# Shaping a nanobody against a phage tail assembly protein

Let's begin with one isoleucine. It sits near the end of a helix in our target, a phage tail assembly protein from Pectobacterium, and side chains from two loops of our nanobody gather around it.

The target sequence: MNTDVQTEIIVLSSKITDDKTKMSYEQVELREPLLVQVEQFYAVSKKDGGLAGMRTLVALVGNISEQVVKNMAYSDFKKCQGYLIAFLDDTPSTNGGS

The starting nanobody: QLQLVESGGGLVQAGGSMRLSCAASGSVSDYLMGWHRQAPGKQRELVAAIYDDRTIYDDSVKGRFTISRDNTKNTVYLQMNSLKVEDTAVYYCARKEFGYILTIYWGQGTQVTVSS

Modelled complex:
């Protein structure tokens, strides 16, 4: 498919295998989130807390299961988080920083 | 509380250069630091960000703008070259933190006006 879009490669400190698909991952490829993915991030964050929301966002943007994200070294997960929050703004309902 | 104060904005002719500064009252070294801009009638948009050893640029500014920081001065910079009228906006410095929730600290903004 089209690979023109700017992406960020996060090299994982260890190989992670998806228990269902048996795919193994040594890296995660991230890109600017889609609006629908950001909406789901905020919805999950409101319901289950920000860490759960960010785990969901990494899974959606990285096209990997939540189980794979849960098995990342925390330092690798924080690299994913750092990239993704560059694109996020305040929540639309109560923040004054439009 | 953390304060971010932007400076360096003003009027510049198209094709010109300008450097924005963001002085922080606290550390800039372990956080995502970003520049956003908001043109009249438009949404605030990411311009550039720096986190650890990584940088991110909006496609409209790649090759023209450079984000950098001086951790000893708690200051972030945006060097803007080859300015276009379309770059006219209020530019905001931000520090973004993610713990339990996303927290964003914004500066008050500095106006950049690019005249043709």
């Amino acid at each position: 498919m089209n690979t023109d879009v700017q992406t960020e490669i996060i090299v994982l400190s260890s190989k992670i295998t998806d228990d269902k698909t048996k795919m193994s991952y040594e890296q995660v490829e991230l890109r600017e989130p889609l609006l629908v993915q950001v909406e789901q991030f905020y919805a999950v964050s409101k319901k289950d807390g920000g860490l759960a929301g960010m785990r969901t966002l990494v899974a959606l943007v990285g096209n990997i299961s939540e189980q794979v994200v849960k098995n990342m070294a925390y330092s690798d997960f924080k690299k994913c988080q750092g990239y993704l929050i560059a694109f996020l703004d305040d929540t639309p309902s109560t923040n004054g920083g439009s | 509380q953390l304060q971010l104060v932007e400076s360096g904005g003003g009027l510049v002719q198209a094709g010109g250069s300008m450097r924005l500064s963001c002085a922080a009252s606290g550390s800039v070294s372990d956080y995502l630091m970003g520049w956003h801009r908001q043109a009249p009638g438009k949404q605030r948009e990411l311009v550039a960000a720096i986190y650890d050893d990584r940088t991110i640029y909006d496609d409209s500014v790649k090759g023209r703008f450079t984000i950098s920081r001086d951790n000893t001065k708690n200051t972030v910079y945006l060097q803007m070259n080859s300015l276009k009228v379309e770059d006219t906006a209020v530019y905001y410095c931000a520090r973004k933190e993610f713990g339990y929730i996303l927290t964003i600290y914004w500066g008050q903004g500095t106006q950049v006006t690019v005249s043709s």

Every structure and outcome I describe is computed rather than measured. Numbering runs sequentially along each chain, without an antibody scheme.

That isoleucine is the target's Ile85. Its helix also presents Gly82, Tyr83, Ala86 and Phe87, then gives way to a loop carrying Leu88, Asp89 and Asp90. Elsewhere in the site are a hydrophobic patch around Phe41 and a strand bearing Glu8. Each step alters the running best, initially our starting nanobody, and is compared with it.

## Step 1: A49M and L102Q

The A49M and L102Q variant probably binds the target worse, according to the prediction. Beforehand, Ala49 in CDR2 only grazes the target's Ala86, while Leu102 in CDR3 rests against its Ile85 and Leu88. Afterward, the binder cannot be placed reliably. Crowding by methionine or a lost hydrophobic contact could be responsible, but we cannot separate them.

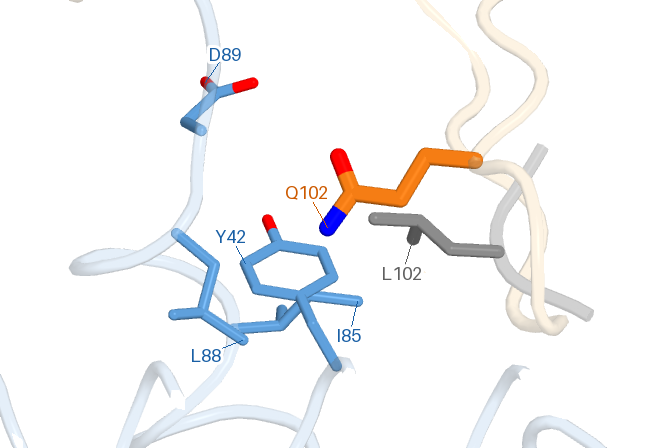
L102Q, with the old side chain in gray, the new one in orange, and target residues Tyr42, Ile85, Leu88 and Asp89 in blue. Dashes in these pictures mark polar contacts in a single prediction; some don't hold up in repeat predictions, and the text doesn't count them.

## Step 2: L32I

If I had to sum up the prediction for L32I in a word, it'd be neutral. Leu32 in CDR1 lies against the target's Ile85 and Ala86, and isoleucine keeps only the first contact. The binder's Ile56 also leaves the target's Phe87. Both losses seem tolerable, but the running best is unchanged.

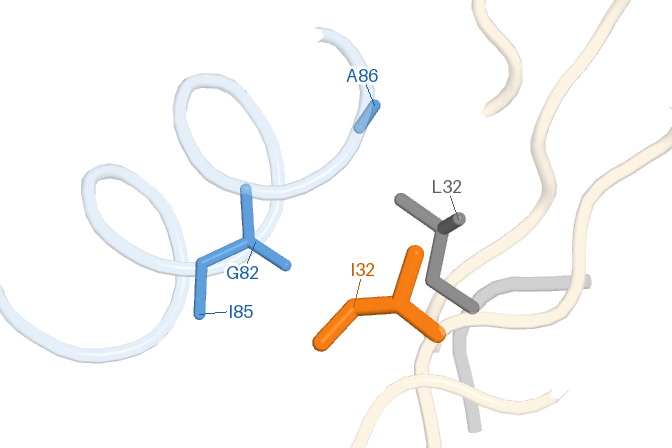
L32I beside the target's Gly82, Ile85 and Ala86.

## Step 3: L32Y

If L32Y is made, the binder is expected to bind about equally well. Tyrosine covers the target's Ile85 and Ala86 as leucine does, although the binder's Leu46 and Arg54 lose some packing. Extra bulk appears to buy nothing, so leucine stays.

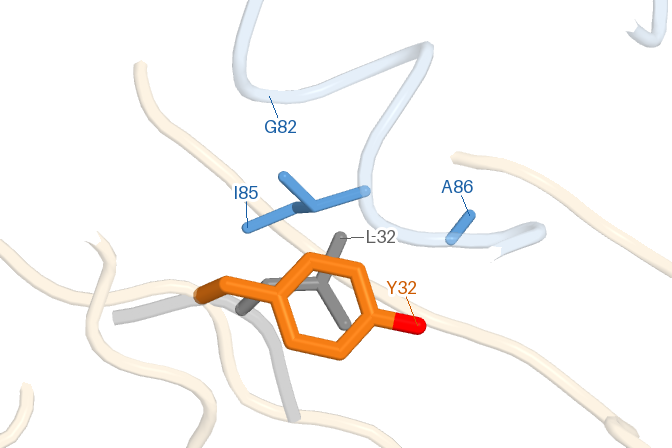
L32Y against the target's Gly82, Ile85 and Ala86.

## Step 4: R54H and I56L

The R54H and I56L variant is predicted to bind worse. In CDR2, Arg54 forms a salt bridge with the target's Glu8, and Ile56 nestles against its Tyr83 and Phe87. Histidine is shorter and mostly uncharged, and leucine branches differently. Either might matter, but the variant gives no trustworthy arrangement to inspect.

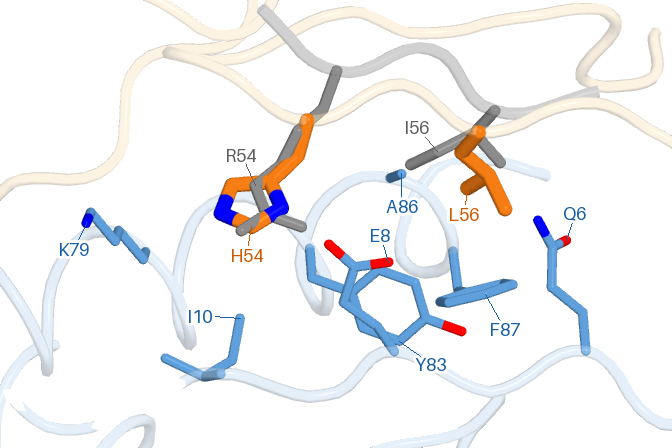
R54H and I56L among target residues including Glu8, Tyr83 and Phe87.

## Step 5: I56T

In a word, the prediction for I56T is worse. Threonine keeps isoleucine's branching but is smaller and more polar, plausibly a poor match for the rings of the target's Tyr83 and Phe87. I infer that from the old contacts, since the new placement is uncertain.

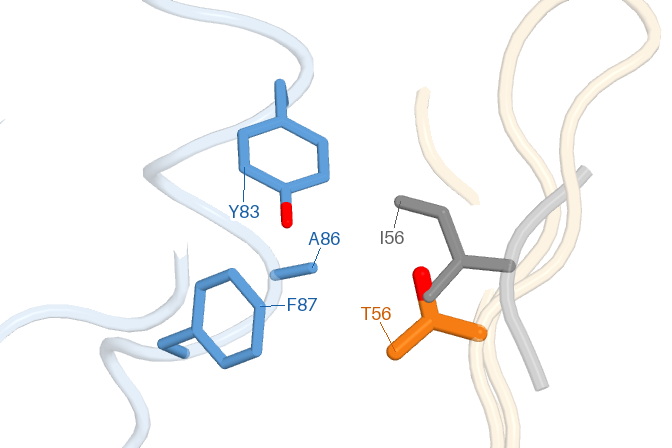
I56T near the target's Tyr83, Ala86 and Phe87.

## Step 6: I104T

If I104T is made, predicted binding stays about the same. Ile104 in CDR3 leans on the target's Asp89, whereas threonine hydrogen-bonds to Asp90 through both backbone and side chain. The binder shifts, and its Leu46 and Trp106 lose packing against the target's Phe87 and Asp89, respectively. Gains and losses may cancel, and we keep isoleucine.

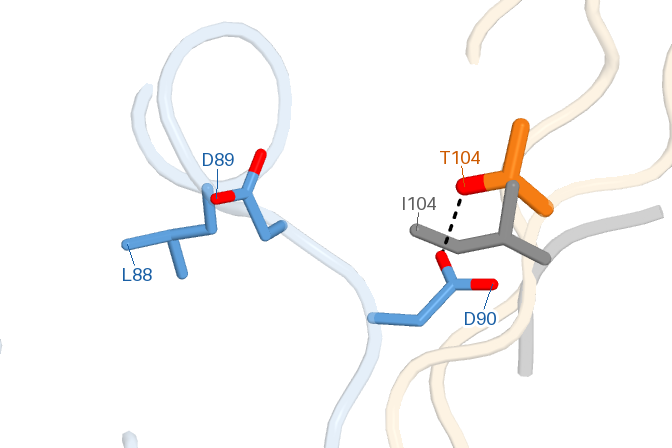
I104T beside the target's Leu88, Asp89 and Asp90.

## Step 7: L32D

The L32D variant probably binds about equally, as modelled. Aspartate retains leucine's contact with the target's Ile85 and drops Ala86. Even a charge is tolerated, suggesting that leucine's hydrophobic bulk contributes little here. The start remains the running best.

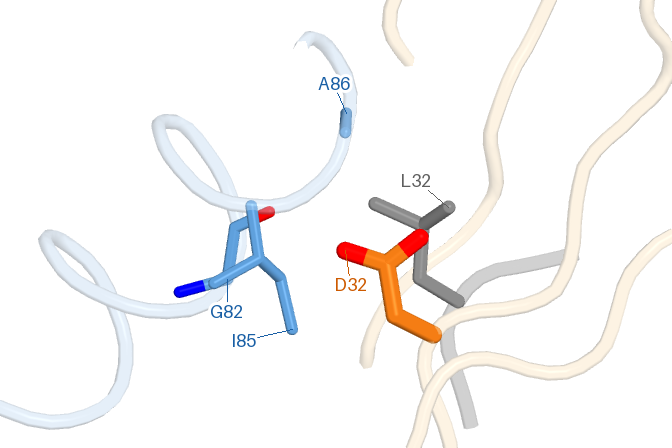
L32D facing the target's Gly82, Ile85 and Ala86.

## Step 8: L32T

If I had to sum up the prediction for L32T, it'd be far better. Threonine preserves leucine's packing against the target's Ile85 and Ala86 and adds a hydrogen bond to the backbone of Gly82. Elsewhere, the binder's Arg54 gains a hydrogen bond to the backbone of the target's Ile9.

Why threonine? Glycine leaves the helix backbone accessible, and a hydroxyl on a short side chain seems well placed to reach it. Isoleucine, tyrosine and aspartate all lack that bond. We carry L32T forward.

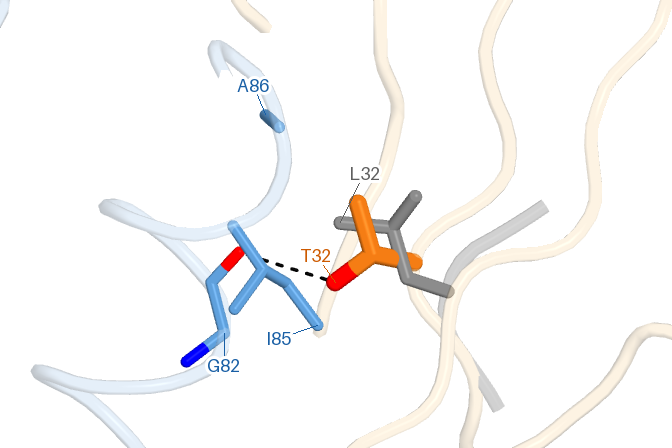
L32T alongside the target's Gly82, Ile85 and Ala86.

## Step 9: F98I and Y100Q

If F98I and Y100Q are made, the binder is predicted to bind better. In the running best, Phe98 of CDR3 touches the target's Phe41, Gly50, Met54 and Gln81. Isoleucine keeps these and also reaches Ile85. At binder position 100, glutamine preserves tyrosine's backbone-to-backbone hydrogen bond with Gly50.

The binder's Gly99 now bonds to that same glycine, and its Leu102 reaches the target's Phe41 and Tyr42. Perhaps the loop settles more snugly with smaller side chains. Both substitutions go forward, though this step cannot divide the credit.

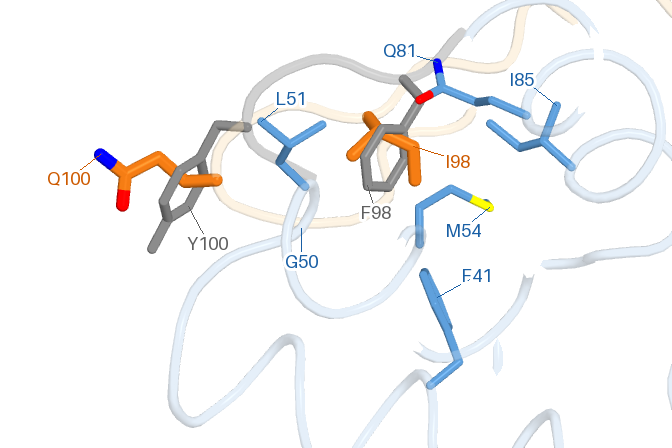
F98I and Y100Q with target residues including Phe41, Gly50, Met54 and Ile85.

## Step 10: R54Q and I98F

The R54Q and I98F variant is expected to bind worse. Glutamine gives up arginine's salt bridge with the target's Glu8 and its hydrogen bond to Ile9. Phenylalanine loses the target's Ile85, while the binder's Gly99 loses its bond to Gly50 and Leu102 leaves Phe41. That hints that Ile98 supports the loop's fit, but either substitution could explain the decline.

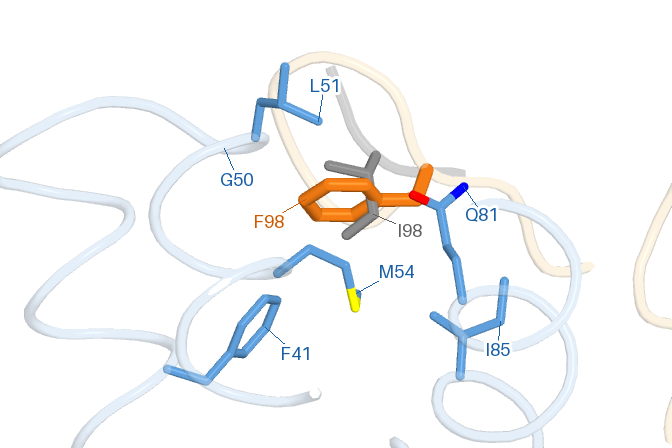
I98F amid target residues including Phe41, Gly50, Met54 and Ile85.

## Step 11: K96L

My summary of the prediction for K96L is far worse. Lys96 in CDR3 lies along the target's Ile85 and hydrogen-bonds to the backbone of Ala86 and Leu88. Leucine keeps only the packing, and the binder's Trp106 loses the target's Asp89. Carbonyl oxygens are exposed where a helix ends, which probably explains the value of lysine's positive tip.

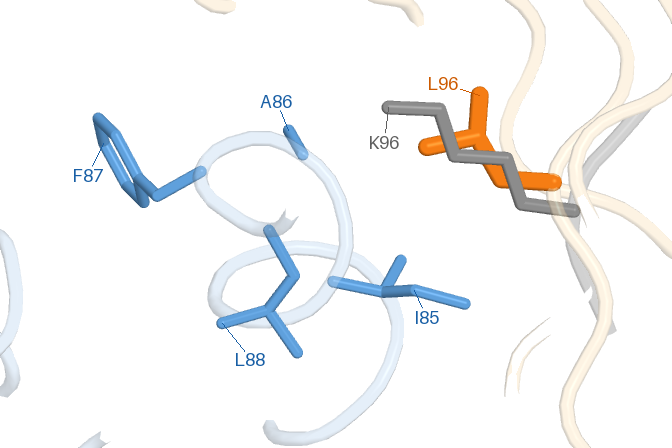
K96L at the target's Ile85, Ala86, Phe87 and Leu88.

## Step 12: Y51F

If Y51F is made, the binder is predicted to bind about equally well. Tyr51 in CDR2 sits against the target's Gly82 and Tyr83 and hydrogen-bonds to Glu8. Phenylalanine keeps the ring contacts without the bond, so the hydroxyl looks dispensable. The running best retains tyrosine.

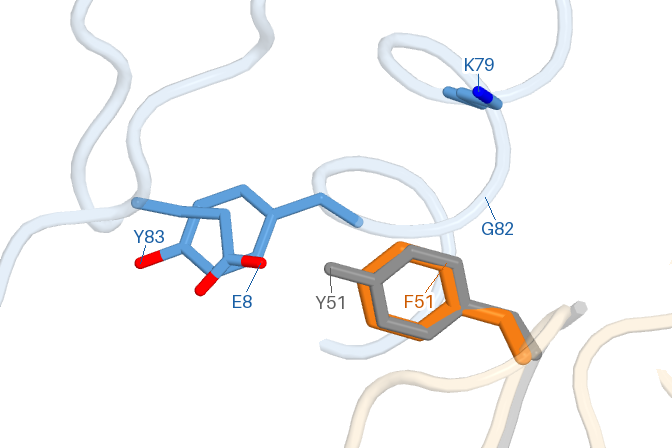
Y51F near the target's Glu8, Lys79, Gly82 and Tyr83.

## Step 13: I104T

The I104T variant of our current running best is predicted to bind worse. Isoleucine now contacts the target's Asp89 and Asp90, which threonine merely brushes. Two framework interactions also disappear: the salt bridge from the binder's Arg44 to Asp89, and the hydrogen bond from its Trp106 to Asp90. The starting design has neither to lose, which may be why this substitution is neutral there.

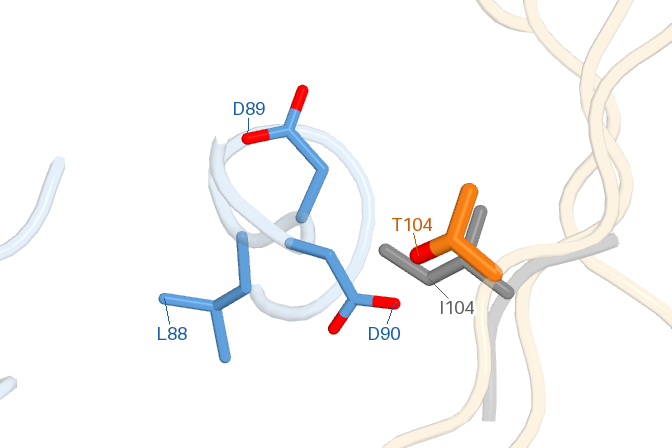
I104T facing the target's Leu88, Asp89 and Asp90.

## Step 14: D52G and I104T

For D52G with I104T, the computed verdict in a word is worse. Asp52 in CDR2 scarcely reaches the target's Lys79, and glycine makes no lasting contact. Thr104 touches the target's Asp90 and bonds to it through its backbone, but the binder's Arg44 and Trp106 again lose their hold. Since I104T alone is already unfavorable, we learn little about glycine.

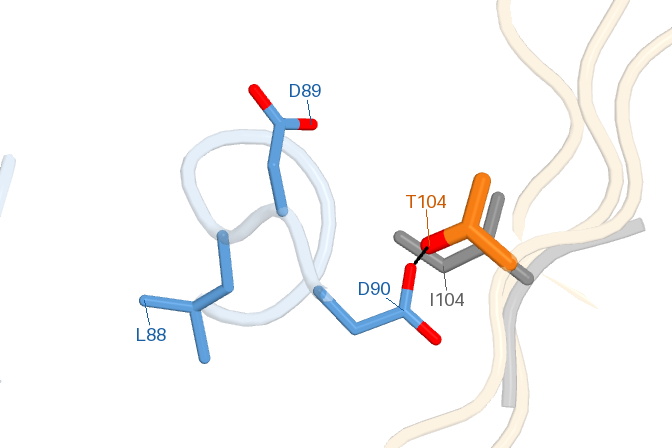
I104T with the target's Leu88, Asp89 and Asp90.

## Step 15: L102S

If L102S is made, the binder is expected to bind far worse. Leu102 spans the target's Phe41, Tyr42, Ile85 and Leu88, and serine retains only Phe41. The binder's Trp106 also loses its bond to the target's Asp90. A small polar side chain probably leaves this hydrophobic surface poorly covered.

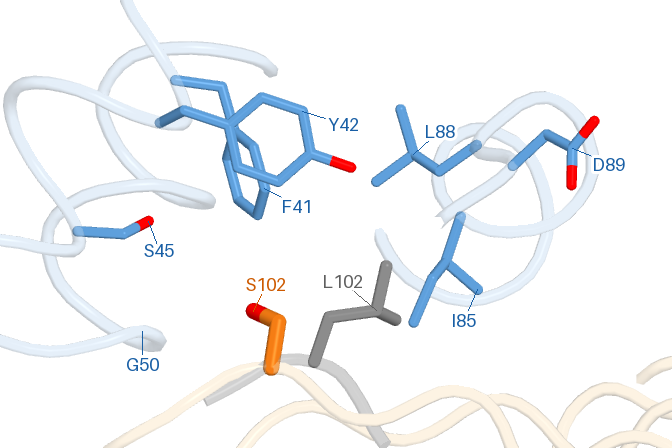
L102S among target residues including Phe41, Tyr42, Ile85 and Leu88.

## Step 16: T32Y

The T32Y variant binds far worse in the prediction. Tyrosine still meets the target's Ile85 and Ala86, but the bond to Gly82 is gone. The binder also loses its packing against the target's Phe87 and its salt bridge to Asp89, and new contacts elsewhere apparently cannot compensate. This fits our earlier comparison, where tyrosine only matches leucine.

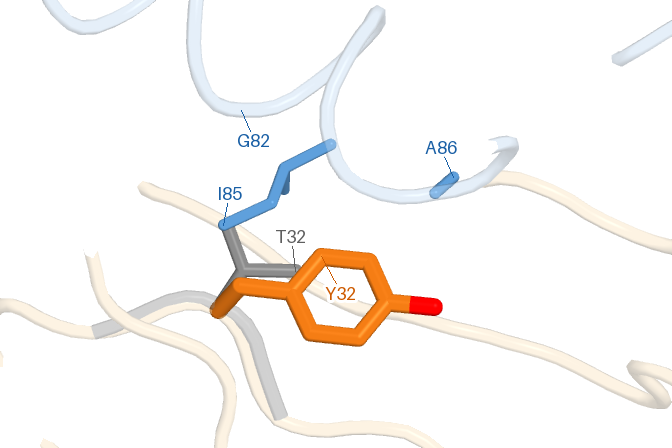
T32Y beside the target's Gly82, Ile85 and Ala86.

## Step 17: K96N

If I had to sum up the modelled effect of K96N, it'd be far worse. Asparagine touches the target's Ile85 and bonds to its backbone, but lysine's bonds to Ala86 and Leu88 vanish. Taken with K96L, this suggests that the position needs lysine's reach, its charge, or both.

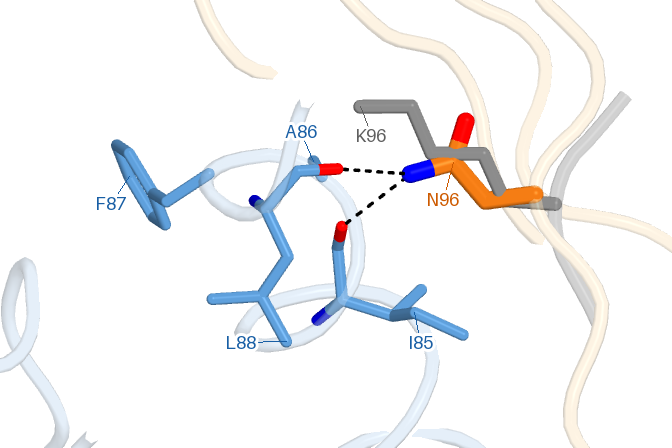
K96N near the target's Ile85, Ala86, Phe87 and Leu88.

## Step 18: I104K

If I104K is made, predicted binding is far worse. Lysine forms a salt bridge with the target's Asp89, and its backbone bonds to Thr94. Yet isoleucine's packing against Asp90 is lost, along with the binder's Arg44 salt bridge and Trp106 hydrogen bond. Lysine may simply displace Arg44 from their shared partner while disturbing the surrounding fit.

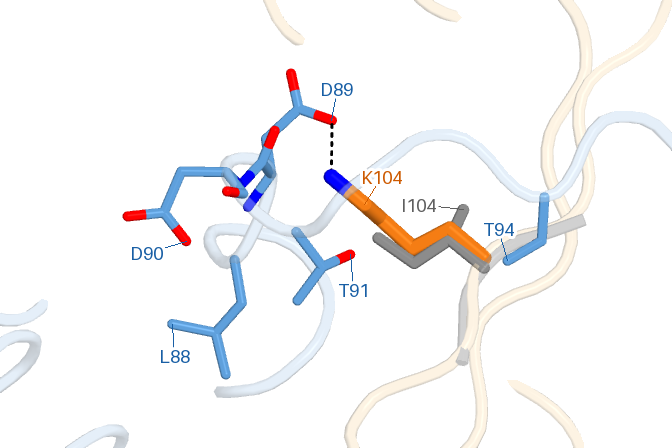
I104K with target residues including Asp89, Asp90 and Thr94.

## What this target wants

The overall best carries L32T, F98I and Y100Q. It is predicted to bind far better than the start, and its interface is modelled with confidence.

Its sequence: QLQLVESGGGLVQAGGSMRLSCAASGSVSDYTMGWHRQAPGKQRELVAAIYDDRTIYDDSVKGRFTISRDNTKNTVYLQMNSLKVEDTAVYYCARKEIGQILTIYWGQGTQVTVSS

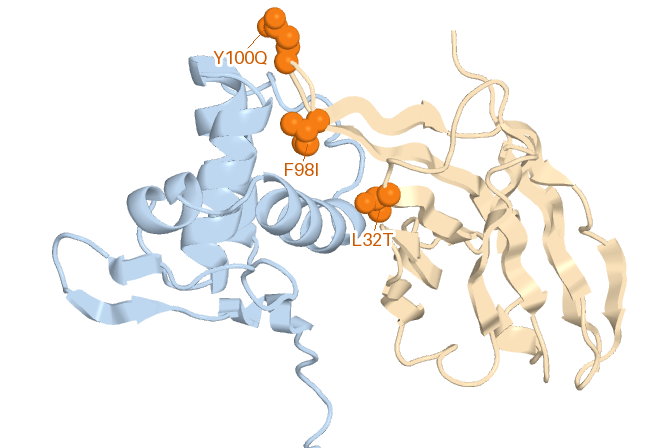
The whole final complex, with the target in pale blue, the binder in pale orange, and side chains that differ from the start as orange spheres.

So what do the predictions favor? Along the target's Ile85 helix, they favor binder side chains that reach the backbone: threonine at 32 for Gly82, and lysine at 96 for Ala86 and Leu88. Over the target's hydrophobic patch, they favor leucine at 102 and, as a pair, isoleucine at 98 with glutamine at 100, where the loop's backbone meets Gly50.

In CDR2, they favor an isoleucine at 56 against the target's aromatic rings and probably an arginine at 54 for Glu8, while either tyrosine or phenylalanine serves at 51. At the target's acidic loop, they favor isoleucine at 104, with the binder's Arg44 and Trp106 supplying the polar contacts.

They argue against a bulky replacement for Thr32, a shorter uncharged residue at 96, and small polar residues at 56 or 102. They also discourage threonine or lysine at 104, where a new polar contact can come at the expense of those its neighbors already make.